Biochemist: What is the target, and where does the antibody sit?

Structural biologist: It is a thioesterase from Gammaproteobacteria, and the site is mostly loops, with some strand and a little helix. All structures and outcomes here are predicted by a model, not measured in experiments.

Biochemist: The target sequence is: MPKVQIELPDNFTFSTELDVLIQHINRANHLANEHLIALLNEARTRYCEALKTAGADIDFRQFINADLAVVYQSEAKYGERLCIQVHAQDFSRYGCDFVYRVTEIQSGRPVAIAKTAMLQFDYENQKLAPVDADFAANFQRL

The starting Fv is: VH: QVQLVQSGAEVKKPGASVKVSCKAFGYTFTKYWMHWVRQAPGQGLEWVGWINLYDGITRYAQKFQGRVTMTRDTSISTAYMELSRLRSDDTAVYYCARQNPKEPNALDSWGQGTMVTVSS VL: DIQMTQSPSSVSASVGDRVTIACQASQYILSQLNWYQQRPGKAPQLLIYKASTLHSGVPSRFSGSGSGTDFTLTINSLQPEDFATYYCQQDLGEDSTFGGGTKLEIK

The predicted pose of the binder on its target:
């Protein structure tokens, strides 16, 4: 069993597809751990853009990623195409968590799950800033 | 003018429950967070928890987990705190306090307090 | 939980004095600290937020400073209406917690 536990939602509200490219590959011919994180970053960016297009009233530039946890479930190889699902959950006064599920598209093989904390930050005052009480409702637009 | 008006004093026996109300005036109720804070006679302030008035999500201090329930009724702009299995050390004034998510991002308006006395 | 330690627990001072009240957090809380004034028989009122920003209507004789773990509230030229109990509150952690309070008594 993995030492890190990440609770996933019953349903993800967003997915995107990304290729495993040659720049992602380590010397053992697998997707390198740090490059999986780069793919998660791309998926998060696409999720945030989709929310904005759907009318979410959130300035994502004012948010920081306060943590990261990843559970690697299988190796991915050059040429495979990954489905990365993203969902916001665990809402609090300063933001929420994003959770991720990564699967290989053709087989459905589990590749990884992950979690980041997304917290609103007031850069001028160098402090966390509370979100509006209706913040979570913005994520219902997808 | 922002105002929070709380229900009247309560006297309860050990083992009973109490439900305190806090009615809001002068602002859009569902835009804010509501905290509950208590103060035993001659003692300091103790945070009980908060409720998100928009969606009803709550967070409770660990010592109250399992005994406190916070709710709201948005149609009458009223927040509630219910404390169960009362004991004598629950005797305190209970305050509701609004958290402004903008400026000031603090507890900027407080109710007048509700005295809850737990005695045999 | 983030513990807030306030000192002194009480202080006696004269009108016109400068008084300083300390608040220490058990861990770094950035500038996520608020100060409240509670007059006898009344609900607390917001005095200072973000460690150093005066709430609207608060006299300029009040000031706050500090960041991280160590914070102070200063009252310059103490007035009779300033006798009250003062509380700090951290607002960073999952649970919000208050200091034990400082009772300011006028000589």
């Amino acid at each position: 069993m993995p030492k890190v536990q990440i609770e996933l939602p019953d349903n993800f509200t967003f997915s995107t597809e990304l290729d495993v490219l040659i720049q992602h590959i380590n010397r053992a011919n697998h997707l390198a751990n740090e490059h999986l994180i780069a793919l998660l970053n791309e998926a998060r960016t696409r999720y945030c853009e989709a929310l904005k297009t759907a009318g979410a009233d959130i300035d994502f530039r004012q948010f920081i990623n306060a943590d990261l946890a990843v559970v690697y479930q299988s190796e991915a190889k050059y040429g495979e195409r990954l489905c990365i699902q993203v969902h916001a959950q665990d809402f609090s006064r300063y933001g929420c968590d994003f959770v991720y599920r990564v699967t290989e598209i053709q087989s459905g093989r589990p590749v990884a799950i992950a979690k980041t904390a997304m917290l609103q930050f007031d850069y001028e005052n160098q402090k966390l800033a509370p979100v509006d009480a209706d913040f979570a409702a913005n994520f219902q637009r997808l | 003018q922002v105002q929070l008006v709380q229900s009247g004093a309560e006297v309860k026996k050990p083992g009973a429950s109490v439900k305190v109300s806090c009615k809001a005036f002068g602002y859009t109720f569902t835009k804010y967070w509501m905290h509950w804070v208590r103060q035993a006679p001659g003692q300091g302030l103790e945070w009980v928890g908060w409720i998100n008035l928009y969606d009803g999500i709550t967070r409770y201090a660990q010592k109250f987990q399992g005994r406190v329930t916070m709710t709201r009724d948005t149609s009458i702009s009223t927040a509630y705190m219910e404390l169960s299995r009362l004991r004598s050390d629950d005797t305190a004034v209970y305050y509701c306090a609004r958290q402004n998510p903008k400026e000031p991002n603090a507890l900027d308006s407080w109710g007048q307090g509700t005295m809850v006395t737990v005695s045999s | 939980d983030i513990q807030m330690t306030q000192s002194p627990s009480s202080v006696s001072a004269s009108v016109g004095d400068r008084v300083t009240i300390a608040c220490q957090a058990s861990q770094y809380i950035l500038s996520q600290l608020n100060w409240y004034q509670q007059r006898p028989g009344k609900a607390p009122q917001l005095l200072i937020y973000k460690a150093s920003t005066l709430h609207s209507g608060v006299p300029s004789r009040f000031s706050g400073s500090g960041s991280g773990t160590d914070f102070t509230l200063t009252i310059n030229s103490l007035q009779p209406e300033d006798f009250a109990t003062y509380y700090c509150q951290q607002d960073l952690g999952e649970d919000s917690t208050f200091g034990g309070g400082t009772k300011l008594e006028i000589k």

Its heavy chain (HC) and light chain (LC) are each numbered sequentially. What does LC E94D in CDR-L3 do?

Structural biologist: It is expected to make little difference, so the start remains the working design. Glutamate has no stable target contact, whereas aspartate touches target S92 and forms a salt bridge and hydrogen bond with target R93. Losses elsewhere, including the salt bridge from HC K31 to target D134, may offset this.

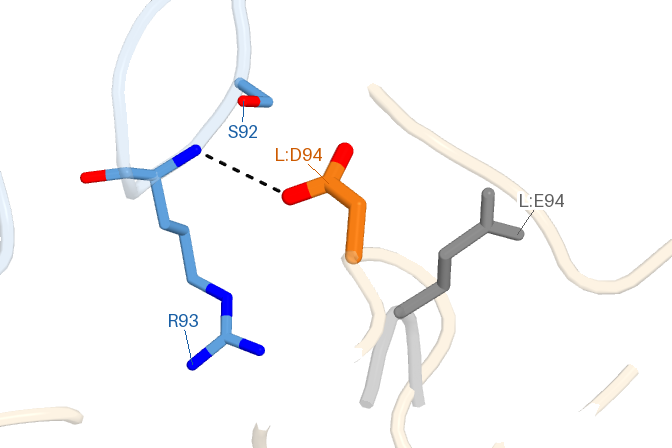
LC E94D near target S92 and R93, with the old side chain gray, the new one orange and target residues blue. These views use one predicted model apiece and draw its polar contacts as dashes; some don't hold up in repeat predictions, and the text doesn't count them.

Biochemist: And the pair LC L92F/E94D?

Structural biologist: That is expected to help, and becomes the working design. Phenylalanine, like leucine, rests against target L128, while the aspartate meets target S92, and HC I57 and R59 reach target F91. Since E94D alone changes little, the larger aromatic side chain probably matters, by itself or together with the aspartate.

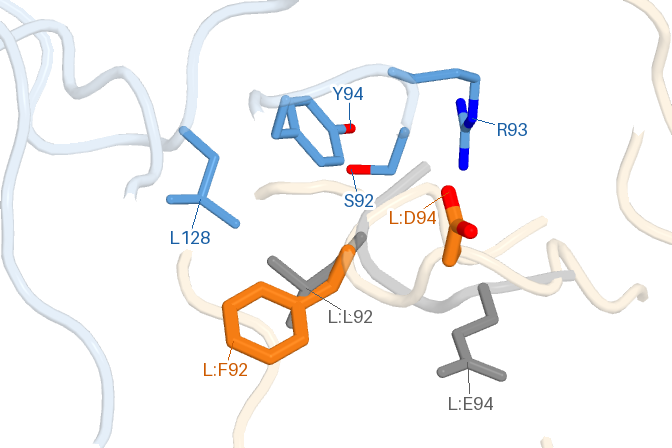
LC L92F/E94D with target S92, R93, Y94 and L128.

Biochemist: What about LC K50N/D91R?

Structural biologist: It is expected to hurt badly and is dropped. In the working design, LC K50 lies against target K127, and LC D91 forms a salt bridge with target R93. The variant cannot be placed reliably. Arginine facing arginine could be repulsive, but the two substitutions cannot be judged separately.

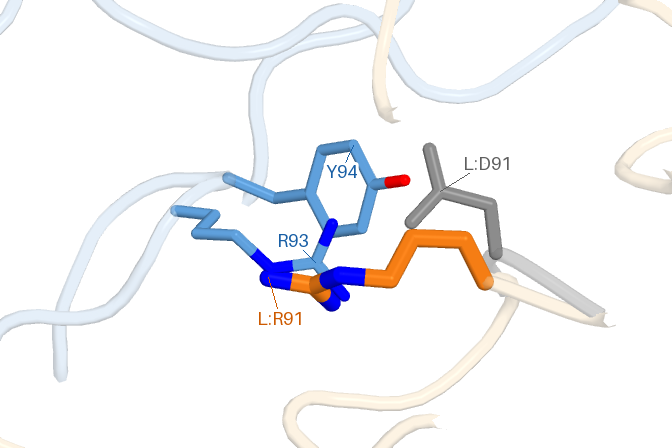
LC D91R overlaid on the earlier design's pose, with target R93 and Y94.

Biochemist: How does LC F92E fare?

Structural biologist: This is also expected to hurt greatly, so phenylalanine stays. No dependable binding arrangement emerges. The ring covers target L128, and a charged carboxylate is presumably a poor partner for that hydrophobic side chain.

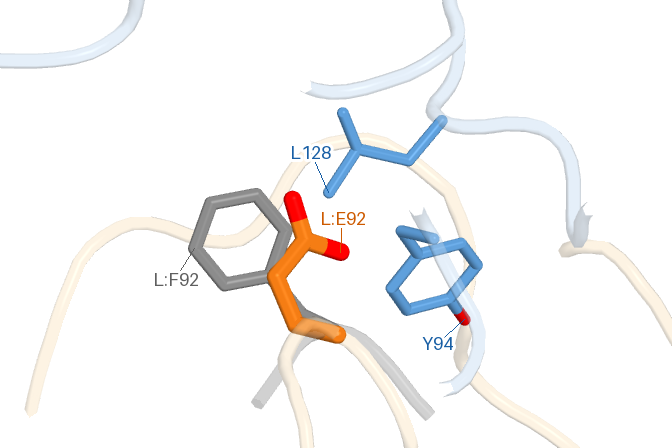
LC F92E overlaid on the earlier design's pose, with target Y94 and L128.

Biochemist: Over in CDR-L1, what does LC Q32N do?

Structural biologist: It is expected to help and is carried forward. Both amides hydrogen-bond to the backbone of target L128. Asparagine gives up a hydrogen bond to target Y94 but nestles against target K127 and L128, suggesting that the shorter side chain fits more closely. HC contacts shift too, leaving target F91 and adding target V131, D132 and A137.

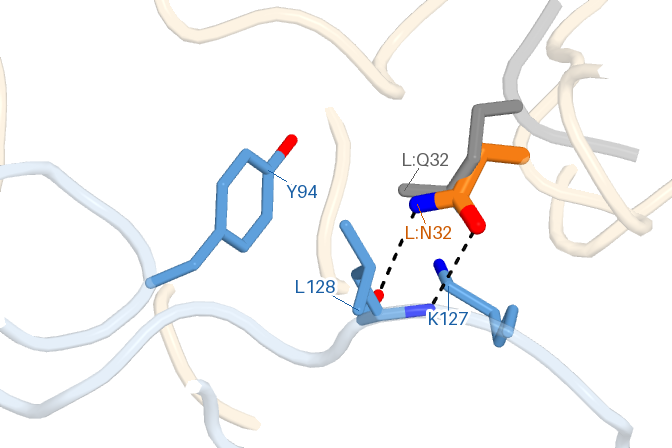
LC Q32N with target Y94, K127 and L128.

Biochemist: And LC S31E/S96Q?

Structural biologist: That variant is expected to hurt severely, and both serines stay. LC S31 makes a backbone-to-backbone hydrogen bond with target Q126, while LC S96 only grazes target R93. Without a trustworthy structure for the variant, the contacts cannot say which substitution is responsible.

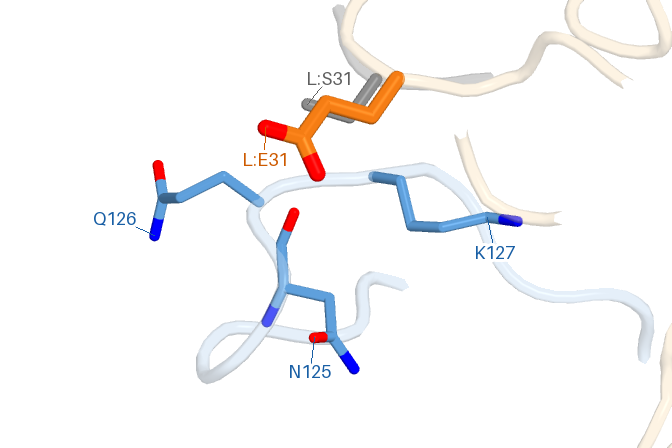
LC S31E with target N125, Q126 and K127.

Biochemist: What about LC S31H on its own?

Structural biologist: No real change is expected, so it is not adopted. Histidine keeps that backbone bond, leans on target Q126 and adds hydrogen bonds to the backbone of target N125 and Q126. There is evidently room for a larger residue, although the extra contacts bring no clear gain.

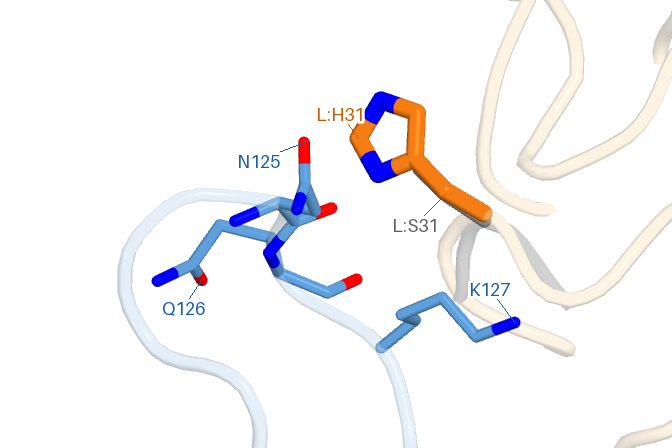
LC S31H with target N125, Q126 and K127.

Biochemist: What happens with HC N52V in CDR-H2?

Structural biologist: It is expected to hurt a great deal and is set aside. Asparagine sits against target A133 and hydrogen-bonds to its backbone. Valine's side chain cannot make that bond, which may be why the variant finds no convincing position on the target.

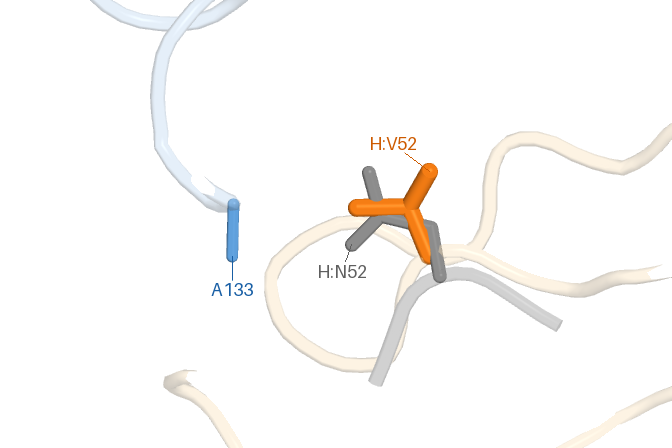
HC N52V beside target A133.

Biochemist: And LC N32R/D94E?

Structural biologist: Together they are expected to hurt badly, so neither is kept. In the working design, LC N32 fits against target K127 and L128, and LC D94 holds target R93 through hydrogen bonds and a salt bridge. The variant's placement is uncertain. Both replacements are longer, and arginine brings positive charge near target K127, so either could disturb the fit.

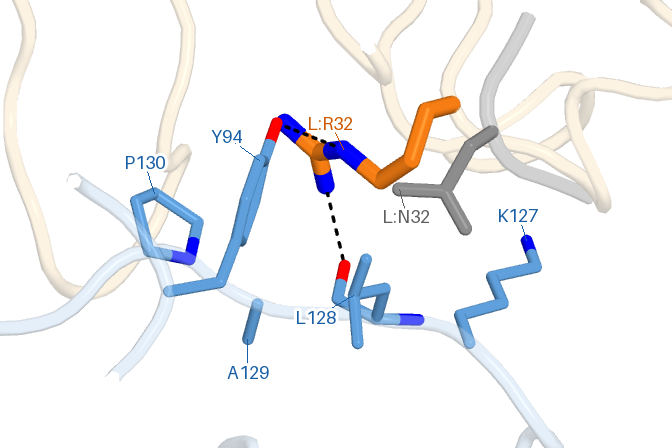
LC N32R with target Y94, K127, L128, A129 and P130.

Biochemist: How about HC N105D in CDR-H3?

Structural biologist: This substitution is expected to help, and it joins the working design. A hydrogen bond to target K127 becomes a salt bridge, while contact with target P130 persists. The likely advantage is a complementary charge with almost no change in shape.

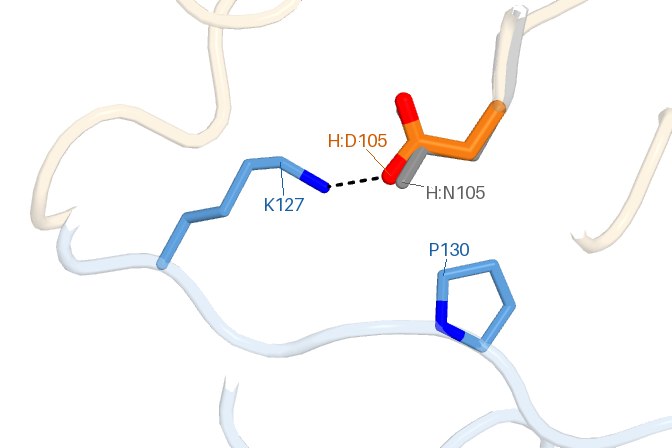
HC N105D with target K127 and P130.

Biochemist: Back in CDR-L3, how does LC F92P/D94E do?

Structural biologist: It is expected to hurt greatly, so the working design stands. Phenylalanine rests against target L128, but proline only skims it and target Y94. Glutamate hardly reaches target S92 and loses aspartate's salt bridge and hydrogen bonds to target R93. Proline may reshape the loop, or the longer acid may fit poorly; the pair does not distinguish these.

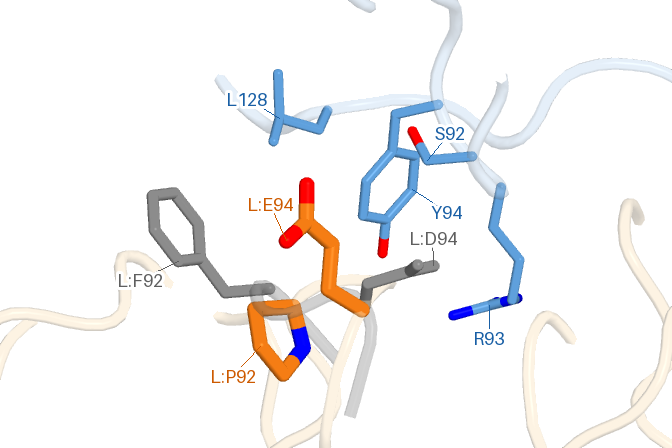
LC F92P/D94E with target S92, R93, Y94 and L128.

Biochemist: What comes of HC Q99E/LC N32Q?

Structural biologist: The pair is expected to hurt and is left behind. At HC 99, a hydrogen bond to target R93 becomes a salt bridge, but LC D91 loses its own bridge to that arginine. LC Q32 regains the bond to target Y94, while LC L30 and S31 lose contacts with target L128 and Q126. Undoing the helpful Q32N may explain the decline, so the glutamate's own effect is unclear.

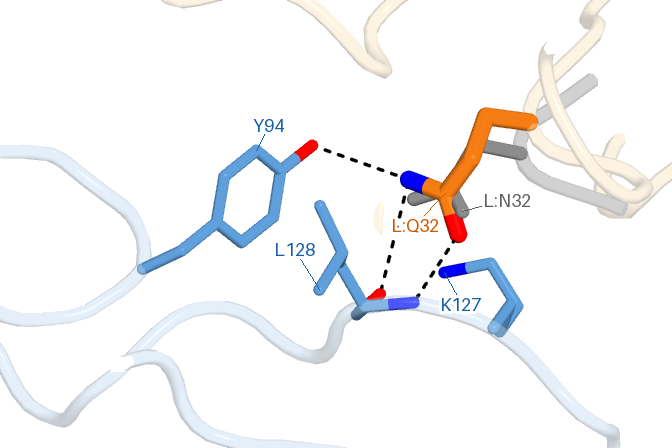
LC N32Q with target Y94, K127 and L128.

Biochemist: And HC Y32A/P101I?

Structural biologist: They are expected to be roughly neutral, leaving the working design unchanged. HC 32 only brushes target A133 as either residue. Isoleucine keeps proline's contact with target D132 and adds target A133, but HC K102 loses its salt bridge to target D132, perhaps cancelling any benefit.

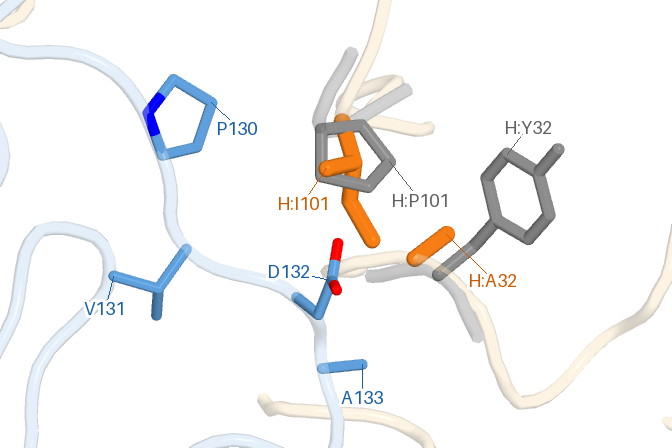
HC Y32A/P101I with target P130, V131, D132 and A133.

Biochemist: What does LC G93Q do?

Structural biologist: It is expected neither to help nor to hurt, so glycine stays. Both residues hydrogen-bond to target R93 through their own backbone, which probably explains why this side-chain change matters little.

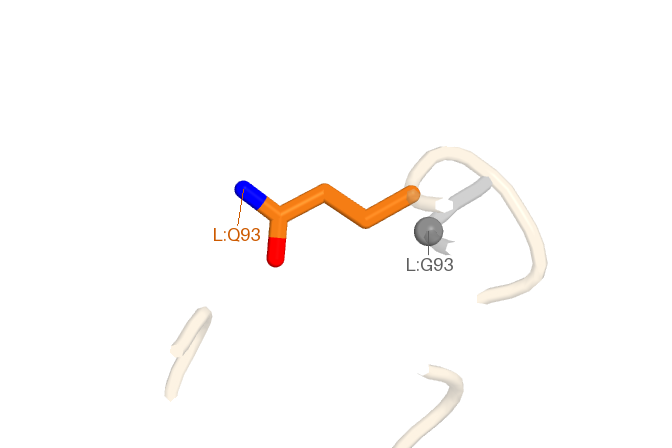
LC G93Q, with no target residue close enough to be drawn.

Biochemist: Which design comes out best overall?

Structural biologist: The one carrying HC N105D and LC Q32N/L92F/E94D. It is predicted to be far better than the start, with moderate confidence in its interface. Its sequence is: VH: QVQLVQSGAEVKKPGASVKVSCKAFGYTFTKYWMHWVRQAPGQGLEWVGWINLYDGITRYAQKFQGRVTMTRDTSISTAYMELSRLRSDDTAVYYCARQNPKEPDALDSWGQGTMVTVSS VL: DIQMTQSPSSVSASVGDRVTIACQASQYILSNLNWYQQRPGKAPQLLIYKASTLHSGVPSRFSGSGSGTDFTLTINSLQPEDFATYYCQQDFGDDSTFGGGTKLEIK

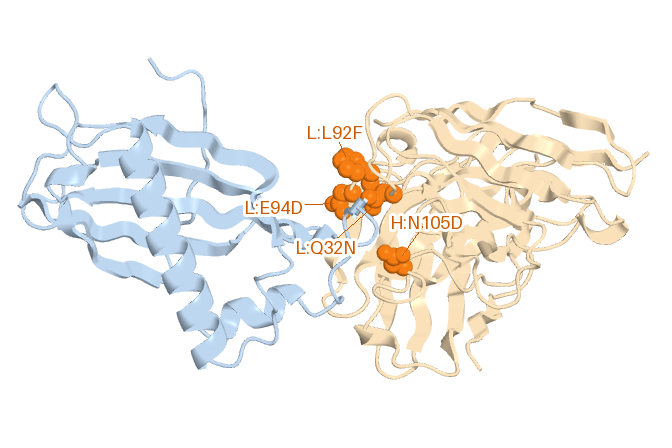
The whole final complex, with the target pale blue, the binder pale orange and side chains that differ from the start as orange spheres.

Biochemist: So what does this target want from a binder?

Structural biologist: The predictions favor short acidic side chains at its positive charges: LC D91 and D94 at target R93, and HC D105 at target K127. Around target L128, they favor an aromatic ring at LC 92 and a compact amide at LC 32. Near target A133, they favor the hydrogen-bonding HC N52, with HC W33 and Y54 providing aromatic contacts alongside.

They disfavor an acid at LC 92 and valine at HC 52. Arginine at LC 32 or 91 and proline at LC 92 also look risky, though that evidence comes only from paired substitutions.